# Reading a nanobody interface on a HigA antidote protein

The nanobody covers a mostly helical surface of its target, a HigA-family addiction module antidote protein, where acidic side chains lie beside hydrophobic ones. All structures and binding effects here are computed estimates that only experiments could confirm.

Target sequence: MNSLRNKNRKPTHPGAILREDALPELGITQGEFADRLGVSRRTVSEILHERRPVTPDMAIRLGKLLGNGAGLWLRMQQSVDVWTLEQQGDYAHIRQLKAA

Starting nanobody: EVQLLESGGGEVQPGGSLRLSCAASGFTISKYVTSWYRQAPGKQREWVSVITKSGNTFYAESVKGRFTISRDNAKNTLYLQMSSLRAEDTAVYYCARRDSLFNPNSVDSWGQGTLVTVKP

In silico complex, binder last:
């Protein structure tokens, strides 16, 4: 993980990209998006509102539908997840191993 | 006529910084997905960074945390702030206008490029 990242700022959730950029560019509704992905409208709504993560299954669906592969979606979600855990969790007890 | 004109390249020591500019004409920069690419000698041109119409930004893993893409809509100019430069960042950097966020090969207009050399 690049330690130079601004840790005070939440990384962009993949749902925000879908809401702010993808759906507007495609000109389709959430309902049509859900149908094309093969998932419920609730699943799409929860992702768009950043209440549900993009799972590997969903990343594959998004990557195929949008033509940009699963990796982009997984990396965005990974960044959010790591940031969230580092903000909430207590990892101070874990110390870096020192070379000899 | 759509034109993209890069500037700001040059020689820099490892760990140094440069800011690249891309002056756009013939279109409104905020109405398009715009991006930086780079090409090292003998290698394929590779994607570096993109800014979406809504202003969200993405970076190749190799530059994440070191490079920042931005734009100034009033000046119709795209920027790439590069810091912590490394020898592997040596390349010609290109500004690009894209048809789509989702297809990095959807470039419809390229700049001429500006050379960045990071001396060992």
């Amino acid at each position: 993980m690049n330690s130079l990242r601004n840790k005070n700022r939440k990384p962009t959730h993949p749902g925000a990209i879908l809401r702010e950029d993808a759906l507007p560019e495609l000109g389709i509704t959430q309902g049509e998006f859900a149908d094309r992905l093969g998932v419920s409208r609730r699943t799409v709504s929860e992702i768009l509102h950043e209440r549900r993560p993009v799972t590997p299954d969903m990343a594959i669906r998004l990557g195929k539908l949008l033509g940009n592969g699963a990796g982009l979606w997984l990396r965005m979600q990974q960044s959010v997840d790591v940031w969230t855990l580092e903000q909430q969790g207590d990892y101070a007890h874990i110390r870096q191993l020192k070379a000899a | 006529e759509v034109q993209l004109l890069e500037s700001g390249g040059g020689e820099v020591q490892p760990g140094g910084s440069l800011r690249l500019s891309c002056a756009a004409s013939g279109f409104t920069i905020s109405k398009y997905v715009t991006s930086w690419y780079r090409q090292a000698p003998g290698k394929q041109r590779e994607w570096v960074s993109v800014i979406t119409k809504s202003g969200n930004t993405f970076y190749a893993e190799s530059v994440k945390g070191r490079f920042t893409i931005s734009r100034d809509n009033a000046k119709n100019t795209l920027y790439l702030q590069m810091s912590s430069l490394r020898a592997e960042d040596t390349a010609v950097y290109y500004c690009a206008r894209r048809d789509s966020l989702f297809n990095p090969n959807s470039v419809d207009s390229w700049g001429q490029g500006t050379l960045v050399t990071v001396k060992p």

Numbering is sequential along each chain, not an antibody scheme. Every mutation is made in the binder, on the best design so far, called the parent.

## 1. N56->S + F102->R

Problem: In CDR2, N56 rests against target I17 and hydrogen-bonds to E20 and D21. In CDR3, F102 contacts target A22, E25 and L66. With N56->S + F102->R, would binding stay the same?

Solution: No, predicted binding falls sharply, and no reliable pose emerges. Serine may be too short, or arginine too polar, but the two effects cannot be separated.

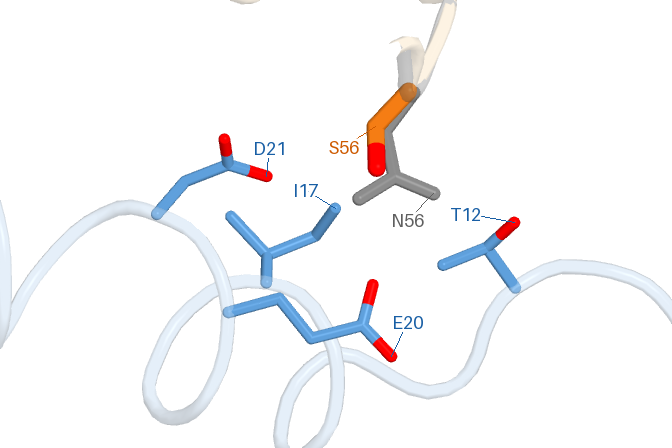
N56->S on the parent's pose, with the old side chain gray, the new one orange, and target T12, I17, E20 and D21 blue. Only one of the repeated predictions is pictured each time, with dashes for its possible hydrogen bonds; a bond that most other predictions lack is treated as absent in the text.

## 2. T52->S + S54->A

Problem: CDR2 residues T52 and S54 both hydrogen-bond to target D21, which T52 also presses against. Is T52->S + S54->A bad news for binding?

Solution: No, good news: predicted binding rises, and this design becomes the parent. S52 and the backbone of A54 still bond to target D21, while A54 meets target E20. Binder L101 gains contact with D21, though F102 loses target L66. Small side chains may let the loop settle more comfortably.

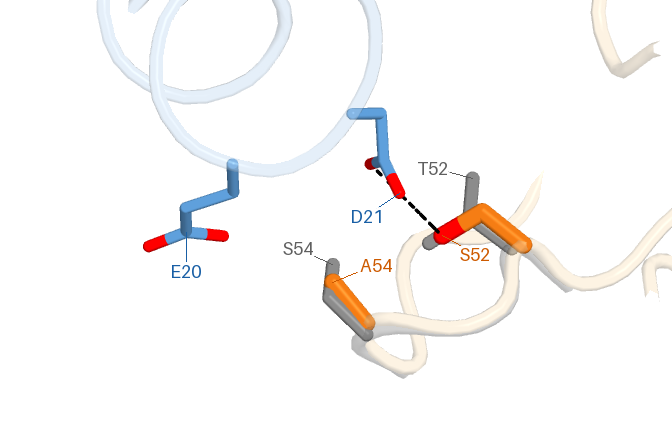
T52->S + S54->A beside target E20 and D21.

## 3. L101->Q

Problem: In CDR3, L101 lies against target D21, and its backbone bonds to target E25. Does L101->Q hurt binding?

Solution: Yes, predicted binding suffers badly, leaving no dependable pose. Glutamine could offer the same backbone bond, so leucine's nonpolar side chain probably matters.

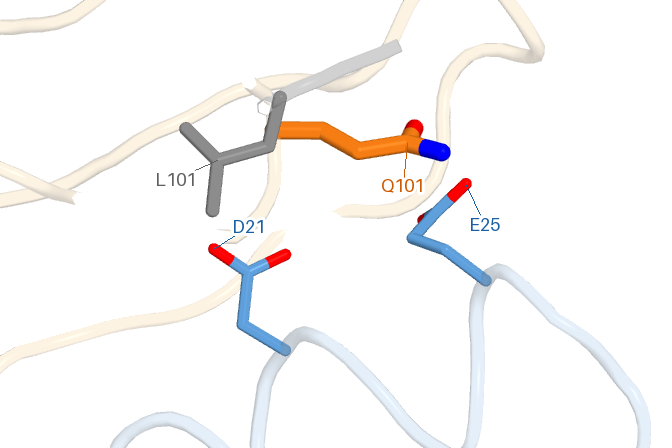
L101->Q beside target D21 and E25.

## 4. A54->Y + L101->N

Problem: A54 touches target E20 and L101 touches target D21, while their backbones bond to D21 and E25, respectively. Is A54->Y + L101->N beneficial, detrimental or neutral?

Solution: Strongly detrimental in the prediction, with no trustworthy placement. A polar residue at 101 echoes design 3, and tyrosine may also crowd CDR2.

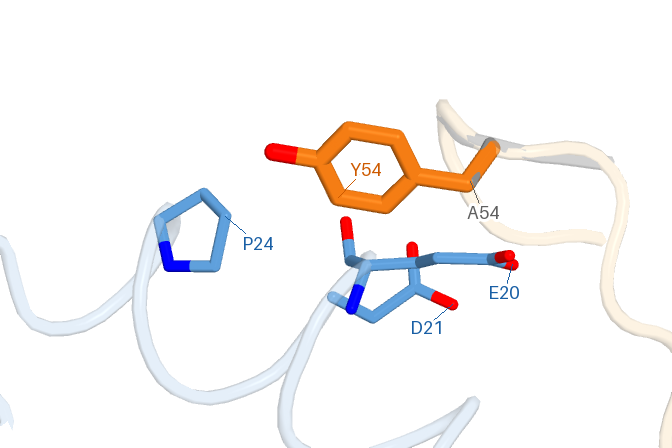
A54->Y on the parent's pose, near target E20, D21 and P24.

## 5. S52->Y + S100->H

Problem: S52 hydrogen-bonds to target D21, and CDR3's S100 to target E25. Would binding be unchanged by S52->Y + S100->H?

Solution: No, computed binding drops steeply, and the pose is uncertain. Tyrosine may not fit where serine sat, although histidine could share the blame.

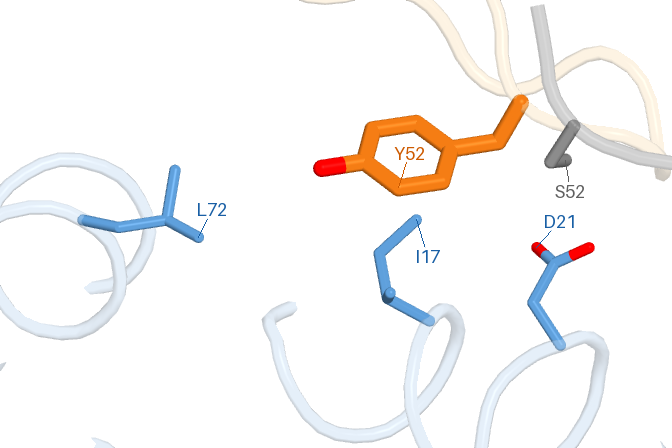
S52->Y near target I17, D21 and L72.

## 6. S52->D + F102->A

Problem: S52 bonds to target D21, while F102 nestles against target I17, A22 and W73. Does S52->D + F102->A spell trouble?

Solution: Yes, modelled binding suffers greatly, with no convincing pose. Aspartate probably repels target D21, and alanine gives up the ring's hydrophobic surface. Either could be enough.

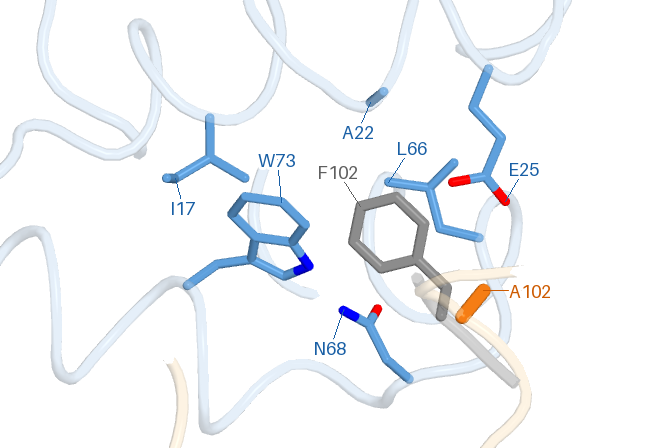
F102->A on the parent's pose, with target residues including I17, A22 and W73.

## 7. D99->L

Problem: CDR3's D99 only grazes target E25. Does D99->L hurt binding?

Solution: No, it is predicted to help, and the mutation is carried forward. L99 makes no lasting target contact, but binder F102 regains target L66. The benefit seems indirect, perhaps from removing a negative charge near an acidic surface or from reshaping the loop.

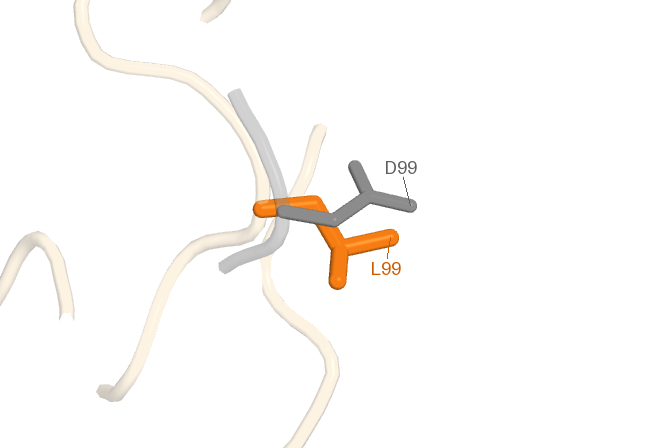
D99->L, with no target residue close enough to draw.

## 8. L101->M + F102->Y

Problem: L101 contacts target D21 and E25, while F102 sits among target I17, A22, E25, L66, N68 and W73. Which label fits L101->M + F102->Y: beneficial, detrimental or neutral?

Solution: Detrimental, by a large predicted margin, and no pose is credible. Methionine's flexibility or tyrosine's added hydroxyl may disturb a snug fit.

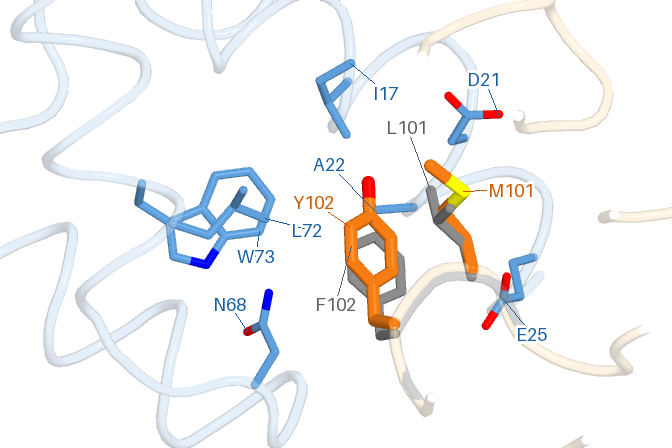
L101->M + F102->Y on the parent's pose, near target I17, D21, E25 and W73.

## 9. N56->S + F102->L

Problem: N56 touches target I17 and bonds to E20 and D21, while F102 occupies the patch around target I17 and W73. If N56->S + F102->L were the only difference, would binding hold steady?

Solution: No, it is expected to fall greatly, and the complex cannot be placed reliably. Leucine may fill the patch less well than a ring, or serine may forfeit asparagine's contacts.

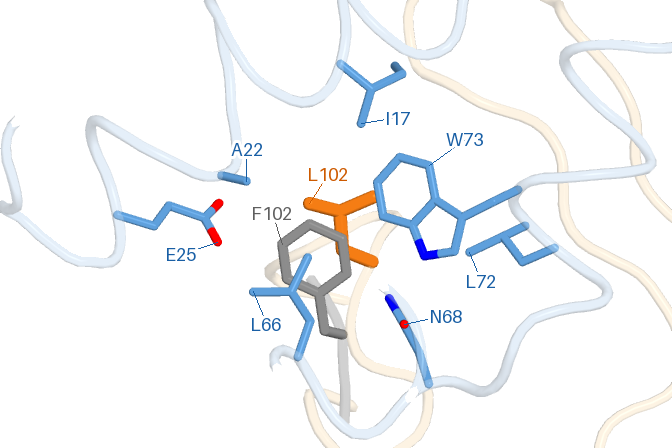
F102->L among target residues including I17, L66, N68 and W73.

## 10. N56->H + S100->Q

Problem: N56 still meets target I17, E20 and D21, and S100 hydrogen-bonds to target E25. Is N56->H + S100->Q bad news?

Solution: No, predicted binding improves, making this the new parent. H56 keeps the contact with target I17 and the bond to E20, but not the bond to D21. Q100 merely brushes target E25, and F102 loses target A22 and E25. These contacts do not explain the gain, and neither mutation can be credited alone.

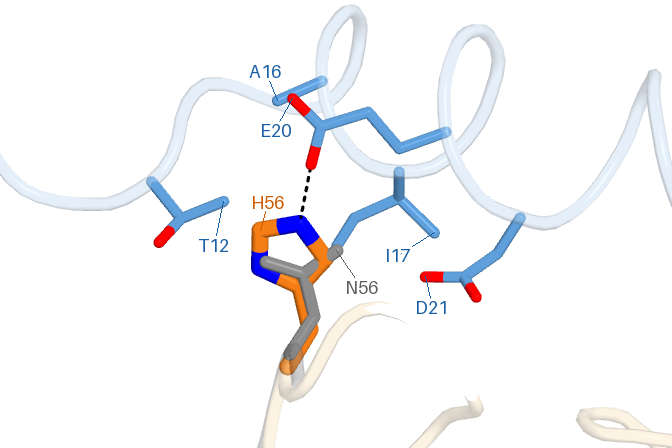
N56->H beside target T12, A16, I17, E20 and D21.

## 11. L99->K + L101->K

Problem: L99 skims target E25, while L101 leans on target D21 and bonds to E25 through its backbone. Does L99->K + L101->K harm binding?

Solution: Yes, the predicted harm is severe, with no clear pose. Positive charge might seem to suit this acidic surface, but it apparently cannot replace leucine's packing.

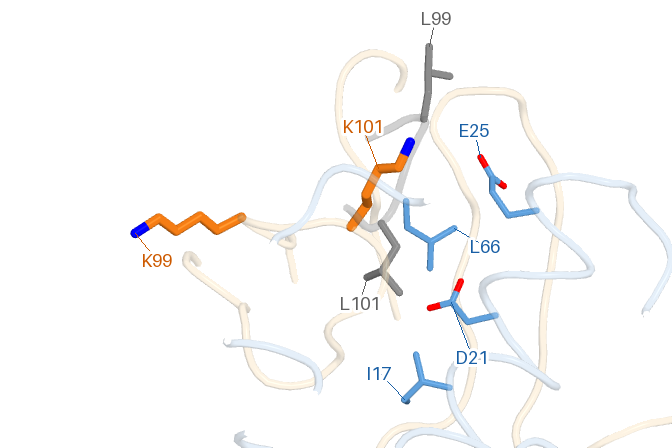
L99->K + L101->K with target I17, D21, E25 and L66.

## 12. V33->N + F58->A

Problem: CDR1's V33 hardly reaches target E25, and CDR2's F58 covers target I17 and L72. Is V33->N + F58->A beneficial, detrimental or neutral?

Solution: Highly detrimental, as computed. N33 gains a hydrogen bond to target E25, binder H56 reaches target T12, and binder E61 forms a salt bridge with target R75. However, A58 only grazes L72, and losing the ring probably outweighs those additions.

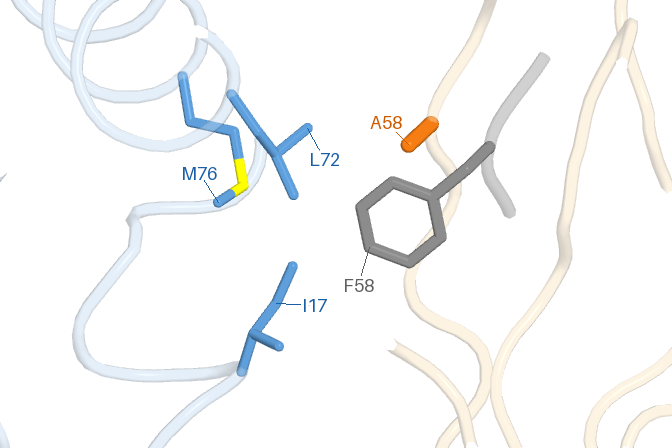
F58->A beside target I17, L72 and M76.

## 13. L101->I + F102->L

Problem: L101 engages target D21 and E25, and F102 lies against target I17, N68 and W73. Would L101->I + F102->L leave binding the same?

Solution: No, predicted binding decreases greatly, and the pose shifts. I101 keeps the backbone bond but now rests on target I17 and E25, while L102 retains only W73. Binder S52 and H56 gain contacts, yet F58 loses target L72. Side-chain shape appears to matter beyond hydrophobicity.

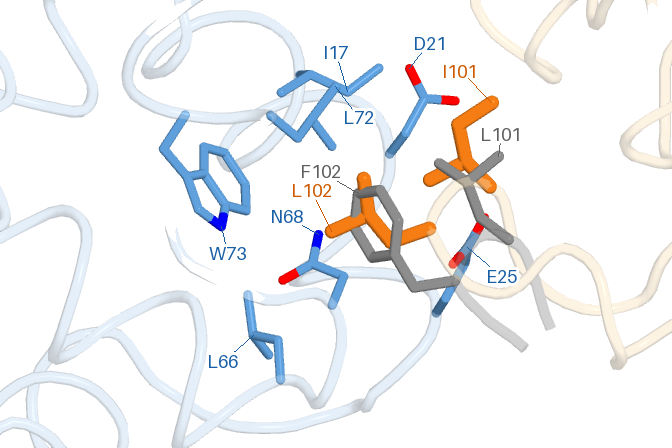
L101->I + F102->L near target I17, D21, E25, N68 and W73.

## 14. F58->Y + L99->I

Problem: F58 covers target I17 and L72, and L99 lightly brushes target E25. Is F58->Y + L99->I bad news for binding?

Solution: Yes, modelled binding is far weaker. I99 remains peripheral, while Y58 keeps the ring contacts and adds a hydrogen bond to target D21. Binder A54 loses its backbone bond to that same aspartate, suggesting that the hydroxyl disrupts CDR2's arrangement, though it is not tested alone.

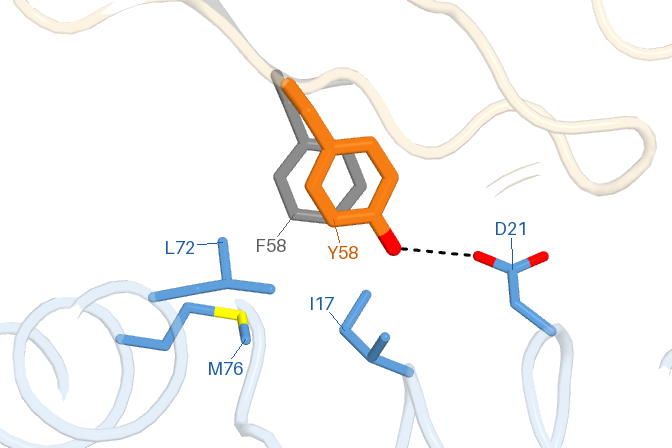
F58->Y beside target I17, D21, L72 and M76.

## 15. S52->N + A54->Y

Problem: S52 and the backbone of A54 bond to target D21, and A54 touches target E20. Does S52->N + A54->Y hurt binding?

Solution: Yes, the predicted loss is large, and no firm pose results. Both side chains grow, which may push CDR2 away from the target helix.

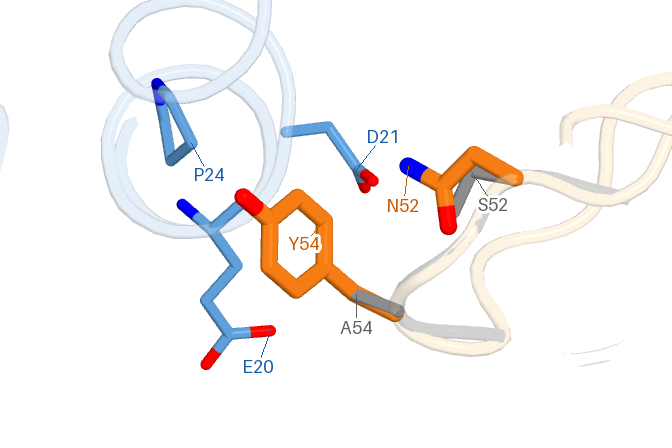
S52->N + A54->Y on the parent's pose, near target E20, D21 and P24.

## 16. F58->M + Q100->S

Problem: F58 rests on target I17 and L72, while Q100 scarcely meets target E25. Is F58->M + Q100->S beneficial, detrimental or neutral?

Solution: Detrimental, with a large computed loss. M58 keeps both partners, S100 restores the bond to E25, and binder H56 adds packing against target T12, A16 and E20. The contacts leave the loss unexplained, although methionine may substitute poorly for a flat, rigid ring.

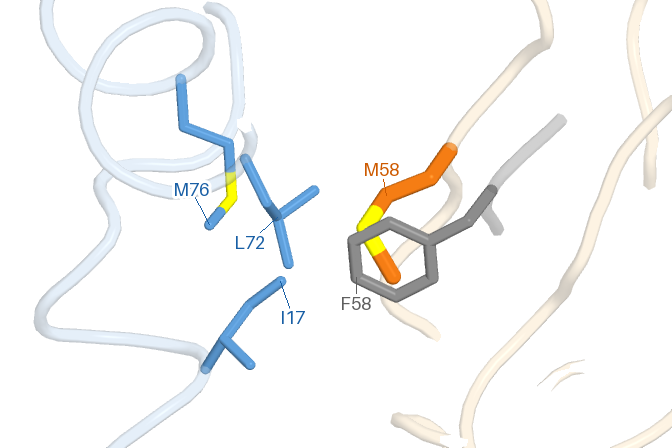
F58->M beside target I17, L72 and M76.

## What this target wants

Design 10 is the best overall, with far better predicted binding than the start. It carries T52->S + S54->A + N56->H + D99->L + S100->Q.

Final sequence: EVQLLESGGGEVQPGGSLRLSCAASGFTISKYVTSWYRQAPGKQREWVSVISKAGHTFYAESVKGRFTISRDNAKNTLYLQMSSLRAEDTAVYYCARRLQLFNPNSVDSWGQGTLVTVKP

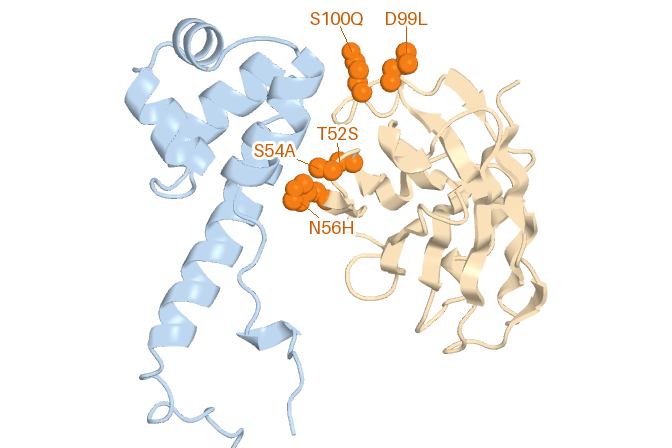
The final complex, with the target pale blue, the binder pale orange, and side chains that differ from the start as orange spheres.

In the confidently modelled interface, CDR2 holds target D21 through S52 and the backbones of K53 and A54, while H56 bonds to target E20. The predictions favor small residues at binder positions 52 and 54, and histidine at 56 paired with glutamine at 100.

They also favor well-fitted hydrophobic side chains: F58 over target I17 and L72, L101 against target D21 with its backbone bonded to E25, and F102 against target I17, N68 and W73. At the binder's peripheral position 99, leucine is preferred to aspartate.

The predictions argue against bulk at 52 or 54, polar residues at 101, and even conservative replacements of either phenylalanine, although most of this evidence comes from paired mutations. They favor preserving this fit over simply adding hydrogen bonds.